# UPF0102 protein BVG79_00261: minibinder design notes

The target is UPF0102 protein BVG79_00261, from Rhodobacterales.

Target sequence: MTNGLRNTLQGAAAEDAVLRHYQALGANLLHRRWRGAGAEIDLILQHADLTLFVEVKSAPTFDRAAFALSPAQAQRIIRAADSYMAGRLQPTRLDLALVDGQGHVRVIENAFFI

Starting minibinder, the first template: LREYIELFKSSDAKGLIKNLKKFKKKLKEKIKSFDPEFAKLLKKLLERMASSEEFLKEELENGESPFITYIIKQNAISAAEYQIDLIEEYEEKQ

Co-folded model of the target and the binder:
């Protein structure tokens, strides 16, 4: 068992925690690790008529959260979401979901490039 | 500073770029009077907003995507609200 495999299991656990968080609020999973336009979106969810694009990060201090999503990564995700929407005109939101070492979830809605 | 939230909401893509520049300039001036650690945090957040401005400019040059303009606008509003809330909390404690 290497650090790479352990990190992969920790990443999947973080995504599961985030998914459960949104599902408790009434959202439904549409896609997990969806690929398009040269990028991967961790979670795509539907809550009522709102389509949610969620990036999951697992180091949630406030200072570290400010830099959890690089500008380049954010731009790639936005282009992938644009591709996913394919011209559809429904409400959307890009969220950054932070998960601490205990599985607690914090969501930054309309994630600005922290 | 909070007046920029409504300006962002009502801006088209070109207007958003213009208003982001004005917001950043005004915030840079205000930061000069702040404690160094707080100023450092705000400067990093401003750099991220500058990246969003540059991204939108590039997208306009390649043909505007209404979706991308919408997302950048929502991000800019959220970022401005966050920074303004931080500044108000900081100033209240002074």

The structures and binding effects described here are all computed; none has been measured.

## Step 1: I68L

The mutation I68L, on the binder's fourth helix, makes the modelled interaction much weaker, so the template keeps Ile68. The contacts hardly explain this. Ile68 packs against Ile78 and Asp82 of the target, and Leu68 touches the same pair. The one listed loss is next door, where the binder's Phe67 no longer reaches the target's Phe53.

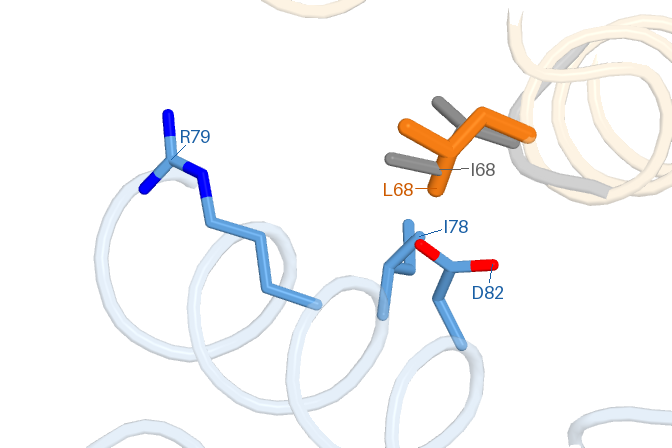
Close-up of I68L, with the old side chain in gray, the new one in orange and target residues Ile78, Arg79 and Asp82 in blue. These views use one predicted model apiece and draw its polar contacts as dashes; some don't hold up in repeat predictions, and the text doesn't count them.

## Step 2: F67W

With F67W, also on helix 4, the modelled interaction again becomes much weaker, and the template is unchanged. The binder's Phe67 lies against Phe53, Ala81, Asp82, Met85 and Thr92 of the target. Trp67 keeps most of these, adds Ile78 and trades its packing on Thr92 for a hydrogen bond. Meanwhile the binder's Ile71 loses its contact with Ile78. The larger ring system may be crowding its neighbour.

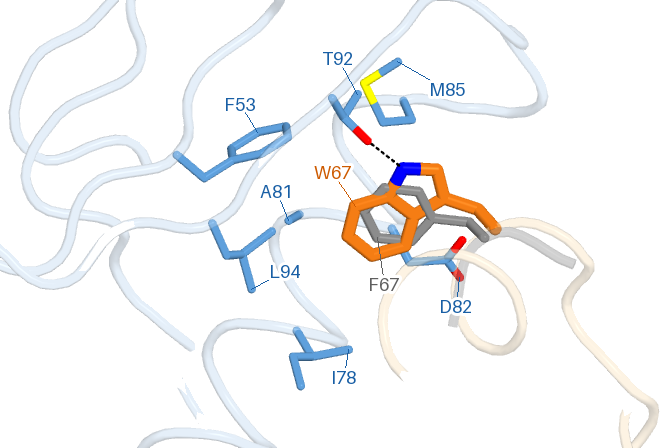
Close-up of F67W beside target residues Phe53, Ile78, Ala81, Asp82, Met85, Thr92 and Leu94.

## Step 3: R48L

R48L, on helix 3 of the binder, weakens the modelled interaction, and Arg48 stays in the template. Its side chain hydrogen-bonds to the target backbone at Leu69 and Ile114 while packing against Pro71 and Ile114. Leu48 holds on to Pro71 and gains Phe67 and Phe113, but both hydrogen bonds go. A likely reason for the drop is that leucine's side chain cannot form hydrogen bonds, and extra greasy contact does not make up for them.

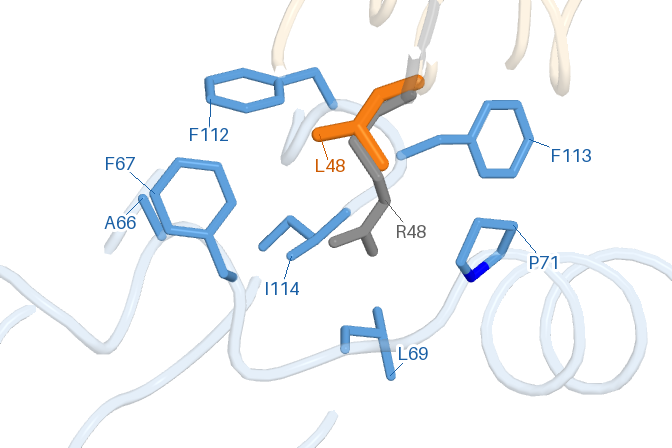
Close-up of R48L with target residues Ala66, Phe67, Leu69, Pro71, Phe112, Phe113 and Ile114.

## Step 4: A76L

Here A76L, on helix 4, makes the modelled interaction stronger, and Leu76 enters the template. Ala76 has no lasting contact with the target, whereas Leu76 packs against the target's Phe113. Elsewhere, the binder's Arg48 now also packs on Phe67, and its Glu58 hydrogen-bonds to Gln75. The gain probably owes something to the longer hydrophobic side chain meeting an aromatic residue.

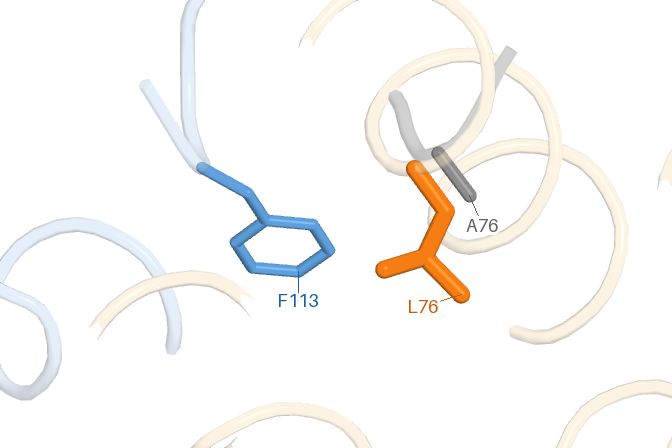
Close-up of A76L next to the target's Phe113.

## Step 5: I68T

Trying I68T on the new template gives a weaker modelled interaction, so Ile68 remains. Thr68 exchanges packing on the target's Ile78 and Asp82 for a hydrogen bond to Asp82. The binder's Glu58 also loses its hydrogen bond to Gln75 and its salt bridge with Arg79. The smaller, more polar threonine presumably offers too little hydrophobic surface to Ile78.

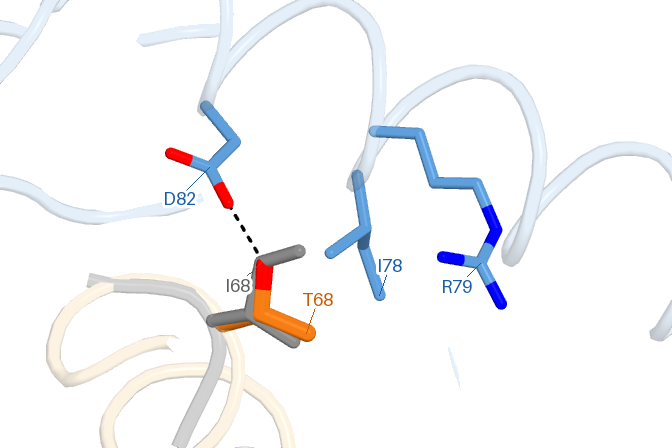
Close-up of I68T with target residues Ile78, Arg79 and Asp82.

## Step 6: M49Q

M49Q, on helix 3, leaves the modelled interaction much weaker and is not kept. Met49 has only a marginal contact with the target's Phe113, and Gln49 has none. More changes around it: the binder's Arg48 no longer packs on Ile114, and Glu58 loses its links to Gln75 and Arg79. Losing so slight a direct contact does not by itself account for so large a drop.

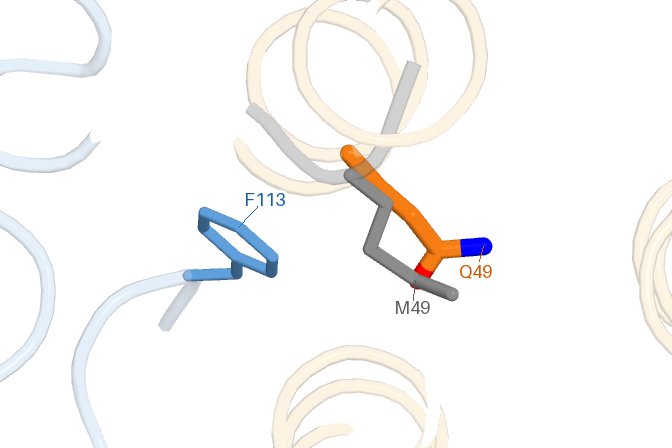
Close-up of M49Q near the target's Phe113.

## Step 7: R48V/I68L/I71M/S78Q

Together, R48V, I68L, I71M and S78Q make the modelled interaction much weaker, and the template stands. The model does not settle on a dependable placement for this variant, so its new contacts cannot be read. At stake are Arg48's packing on Phe67 and Ile114 and its hydrogen bonds to the backbone of Leu69 and Ile114; Ile68's contacts with Ile78 and Asp82; Ile71's with Ile78 and Leu94; and Ser78's packing on Asn110 and hydrogen bond to its backbone. Valine's inability to replace the arginine's hydrogen bonds may contribute, but the four mutations are not separated.

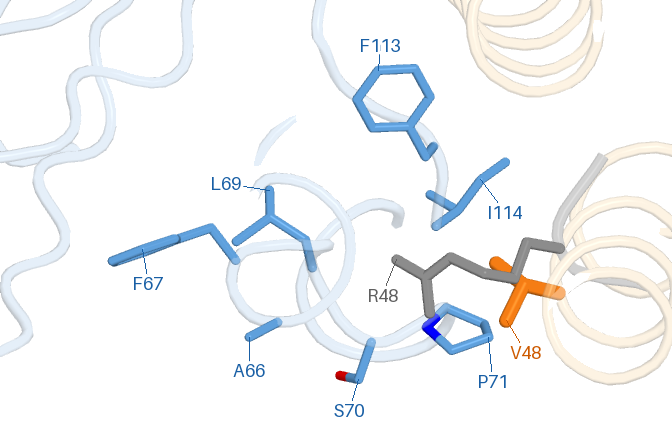
Close-up of R48V with target residues Ala66, Phe67, Leu69, Ser70, Pro71, Phe113 and Ile114.

## Step 8: Y82E

With Y82E, near the end of helix 4, the modelled interaction falls to much weaker, and Tyr82 is retained. Tyr82 packs against the target's Ile114; Glu82 makes only a faint contact with Phe113. The binder's Arg48 picks up Phe113 but loses its hydrogen bond to the backbone of Leu69, and Glu58 loses its contacts with Gln75 and Arg79. A charged side chain is probably a poor substitute for an aromatic one beside isoleucine.

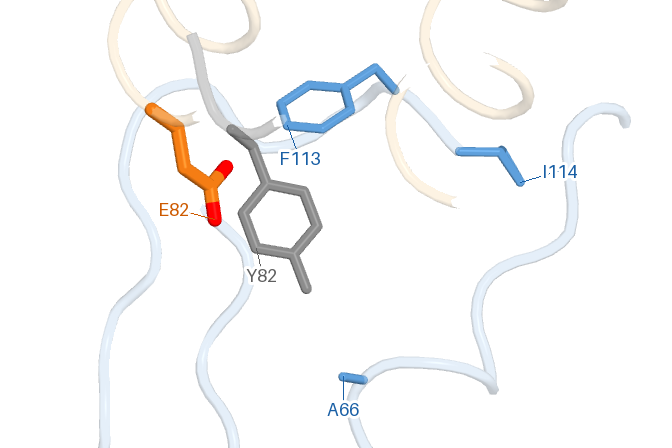
Close-up of Y82E with target residues Ala66, Phe113 and Ile114.

## Step 9: L41K/S52G/F67R/I68L

The set L41K, S52G, F67R and I68L gives a stronger modelled interaction, and all four mutations join the template. On helix 3, Lys41 replaces leucine's packing on the target's Phe67 with a salt bridge to Asp63, while Gly52 keeps only a trace of Ser52's contact with Phe113. On helix 4, Arg67 gives up Phe53, Ala81 and Thr92, stays on Met85, forms a salt bridge with Asp82 and hydrogen-bonds to the backbone of Asp82, Met85 and Arg88. Leu68 touches the same Ile78 and Asp82 as before. The binder's Phe55 gains Phe113, though Glu58 loses Gln75 and Arg79. New pairings of opposite charge plausibly help, but this step cannot say which mutation matters most.

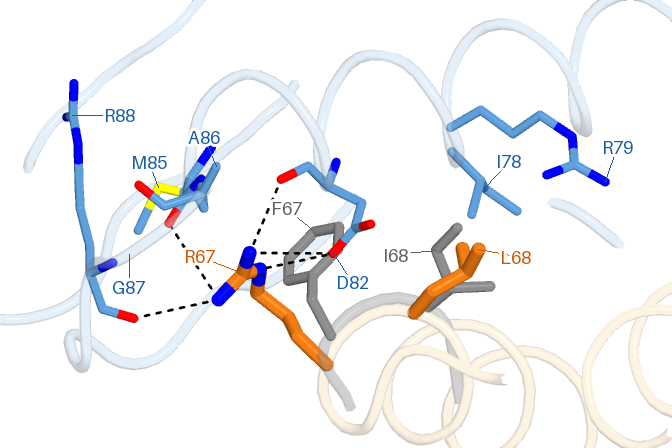
Close-up of F67R and I68L with target residues Ile78, Arg79, Asp82, Met85, Ala86, Gly87 and Arg88.

## Step 10: F55N

F55N, on helix 3, makes the modelled interaction much weaker, so Phe55 stays. Phe55 packs on Gln75, Ile78, Arg79 and Phe113 of the target; Asn55 keeps only Gln75, now with a hydrogen bond. New contacts by the binder's Leu45 with Ile114, and by Arg48 with the backbone of Phe67, do not rescue it. Arg67 merely swaps one backbone partner, Met85, for another, Gln90. The small polar side chain likely cannot replace the broad hydrophobic contact of phenylalanine.

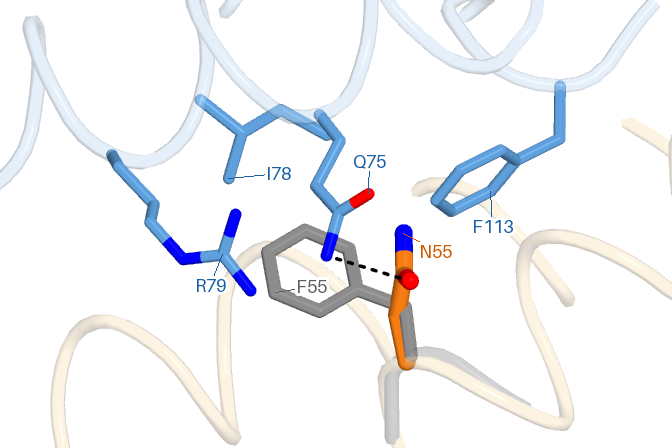
Close-up of F55N with target residues Gln75, Ile78, Arg79 and Phe113.

## Step 11: L76I

For L76I, the modelled interaction is essentially unchanged, and the template keeps Leu76. Both side chains pack on the target's Phe113. That fits their chemistry, since leucine and isoleucine are similar in size and equally hydrophobic.

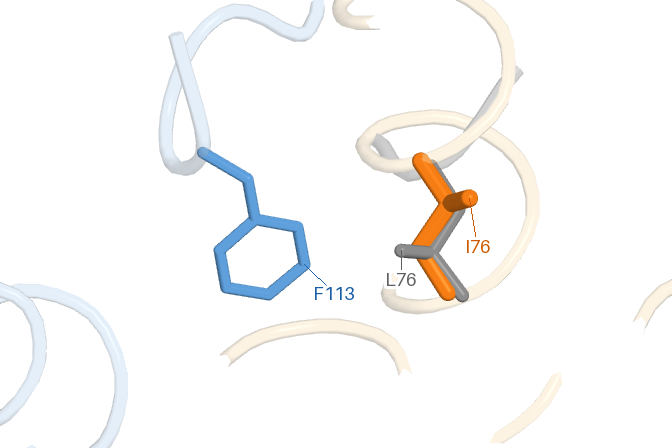
Close-up of L76I against the target's Phe113.

## Step 12: R48E/F55A/S65A/Y82E

Combining R48E, F55A, S65A and Y82E yields a much weaker modelled interaction, and none is adopted. No trustworthy placement emerges, so only the template's contacts can be discussed. These are Arg48's hydrogen bonds to the backbone of Leu69 and Ile114 and its packing on Phe67 and Ile114, Phe55's hydrophobic patch, the hydrogen bond from Ser65 in the loop to Asp82, and Tyr82's packing on Ile114. Removing two aromatic side chains at once probably hurts, although the shares cannot be divided.

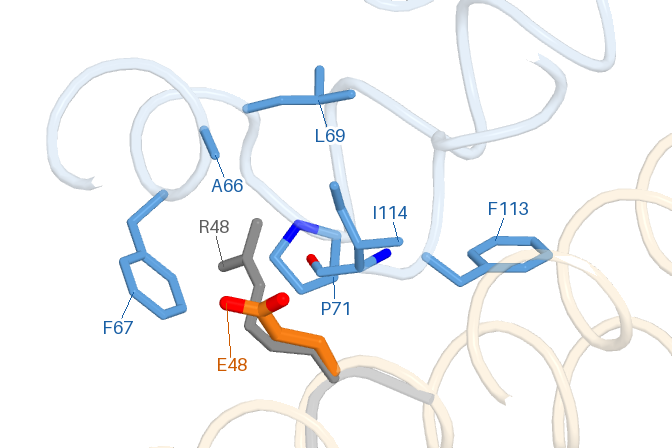
Close-up of R48E, with the variant laid onto the earlier design's pose, and target residues Ala66, Phe67, Leu69, Pro71, Phe113 and Ile114.

## Step 13: S51K

S51K, on helix 3, leaves the modelled interaction about as strong as before, and Ser51 is kept. Serine and lysine both pack on the target's Pro71, and the binder's Arg48 now touches that proline too. This position seems to tolerate a longer, charged side chain.

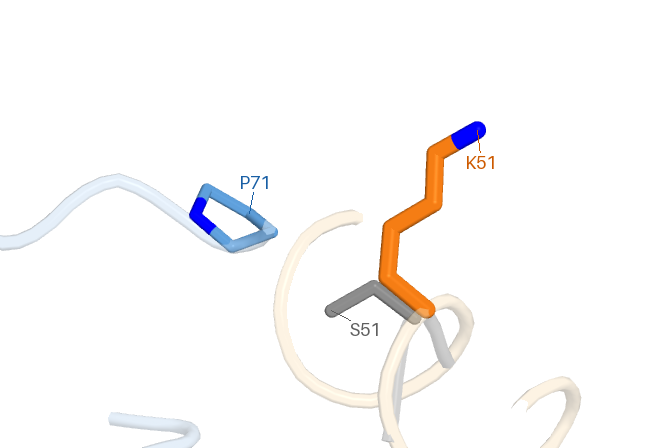
Close-up of S51K beside the target's Pro71.

## Step 14: R67E

Changing only the helix 4 arginine, R67E makes the modelled interaction much weaker; the template retains Arg67. The salt bridge with the target's Asp82, the backbone hydrogen bonds at Asp82, Met85 and Arg88, and the packing on Met85 all vanish, leaving Glu67 with a faint touch on Asp82. The binder's Leu45 gains Ile114, with little apparent benefit. Two negative charges facing each other would be expected to repel.

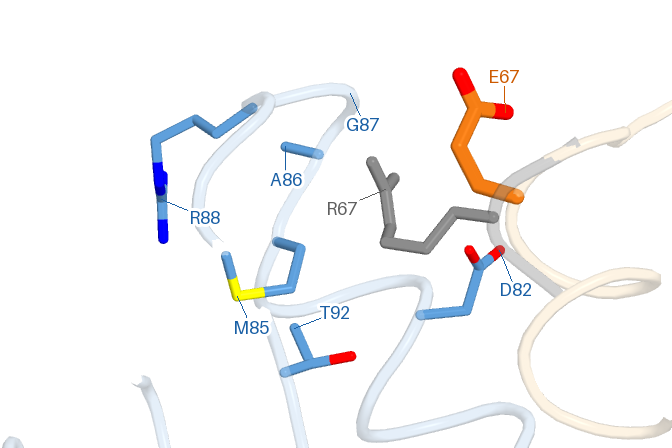
Close-up of R67E with target residues Asp82, Met85, Ala86, Gly87, Arg88 and Thr92.

## Step 15: F55L/E59Y/R67N/A79G

The group F55L, E59Y, R67N and A79G brings a much weaker modelled interaction and is set aside. Leu55 keeps Gln75 and Ile78 but loses Arg79 and Phe113. Tyr59 replaces a salt bridge to Arg79 with a hydrogen bond and packing. Asn67 only grazes Arg88 and Leu89, and Gly79 only grazes Phe113. Elsewhere in the binder, Arg48, Ser51 and Glu58 gain polar contacts, while Ile71 loses Ile78. The uncharged Asn67 cannot form arginine's salt bridge, a probable but unisolated part of the loss.

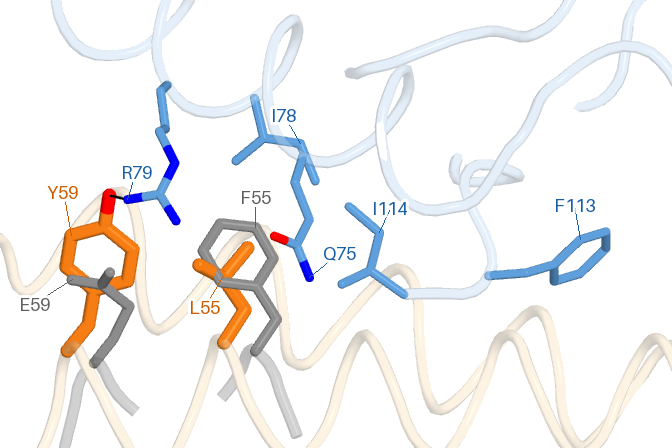
Close-up of F55L and E59Y with target residues Gln75, Ile78, Arg79, Phe113 and Ile114.

## Step 16: K41H/L45S/M49Y/G52I

On helix 3, K41H, L45S, M49Y and G52I together make the modelled interaction much weaker, and the template does not change. His41 loses the salt bridge with Asp63, Ser45 loses leucine's packing on Phe67, and Tyr49 lacks even Met49's marginal contact with Phe113. Ile52 does pack on Phe113. The binder's Arg48 and Ser51 gain some contacts, but Lys44 leaves Phe67, Ser51 leaves Pro71 and Arg67 loses the backbone of Met85. Serine's small polar side chain may be part of the problem, though no single mutation can be blamed.

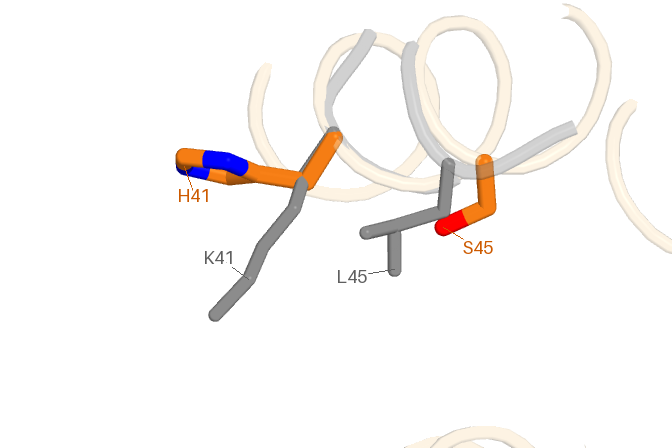
Close-up of L45S and K41H, with the old binder laid onto the new pose and no target residue close enough to be drawn.

## Step 17: K44A/S65T/A79M/Y82N

K44A, S65T, A79M and Y82N, taken together, leave the modelled interaction much weaker, and the template holds. Again the model offers no reliable placement. In the template, Lys44 packs on the target's Phe67, Ser65 hydrogen-bonds to Asp82, Ala79 packs on Phe113 and Tyr82 packs on Ile114. Losing Tyr82's aromatic surface may matter, but the mutations are not tested apart here.

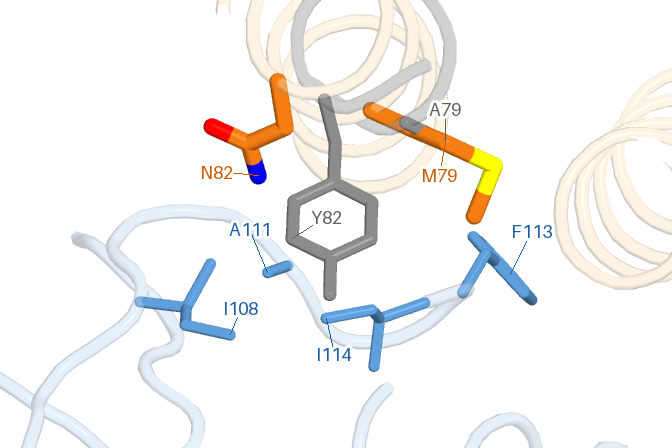
Close-up of A79M and Y82N with target residues Ile108, Ala111, Phe113 and Ile114.

## Step 18: L76F

L76F makes the modelled interaction much weaker, so Leu76 remains. Phe76 still packs on the target's Phe113, and the binder's Glu58 regains its salt bridge with Arg79. Against that, Lys41 loses Asp63, and Arg67 trades the backbone of Met85 for that of Gln90. The bulkier ring may fit less well, although its own contact does not show this.

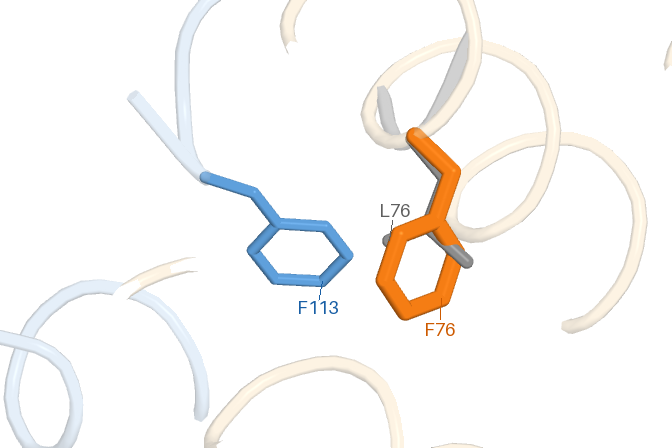
Close-up of L76F against the target's Phe113.

## The best design

The best design is the template formed at step 9, carrying L41K, S52G, F67R, I68L and A76L. Its modelled interaction is much stronger than that of the starting design.

Final sequence: LREYIELFKSSDAKGLIKNLKKFKKKLKEKIKSFDPEFAKKLKKLLERMASGEEFLKEELENGESPRLTYIIKQNLISAAEYQIDLIEEYEEKQ

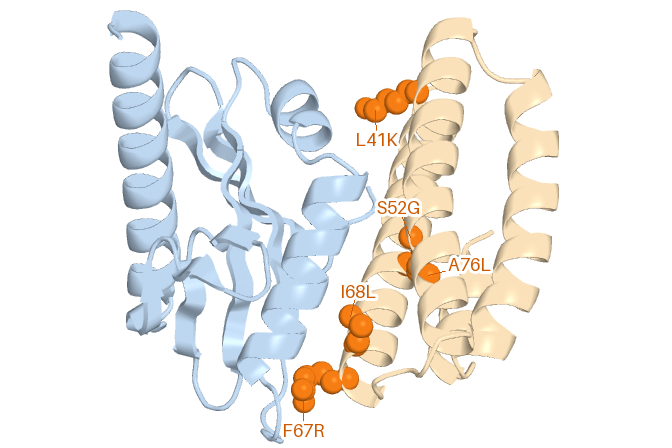
The whole final complex, with the target in pale blue, the binder in pale orange and the side chains that differ from the start as orange spheres.

## What this target wants from a binder

The predictions favor two binder helices that combine hydrophobic packing with well-placed polar groups. On helix 3, position 55 wants a large aromatic side chain against Gln75, Ile78, Arg79 and Phe113: asparagine alone does badly, and leucine and alanine appear only in losing combinations. Position 48 favors arginine, which reaches the backbone of Leu69 and Ile114; leucine is weaker, while valine and glutamate were tried only alongside other changes.

On helix 4, position 67 suits arginine in the final design, near Asp82 and the backbone around it. Glutamate there is clearly disfavored, but the gain from phenylalanine to arginine came with three other mutations. Position 76 wants a mid-sized hydrophobic side chain against Phe113: leucine or isoleucine, rather than alanine or phenylalanine. Position 82 favors tyrosine beside Ile114, and glutamate is a poor replacement.

Position 68 depends on context. Leucine does badly alone in the starting design yet belongs to the best one, while threonine is weaker. Lysine at 41, facing Asp63, is promising but not isolated, and position 51 accepts serine or lysine. Above all, the predictions advise against placing negative charge near Asp82, trimming the aromatic contacts at 55 and 82, or judging a mutation by its own contacts alone: Met49 hardly meets the target, yet changing it to glutamine is predicted to be costly.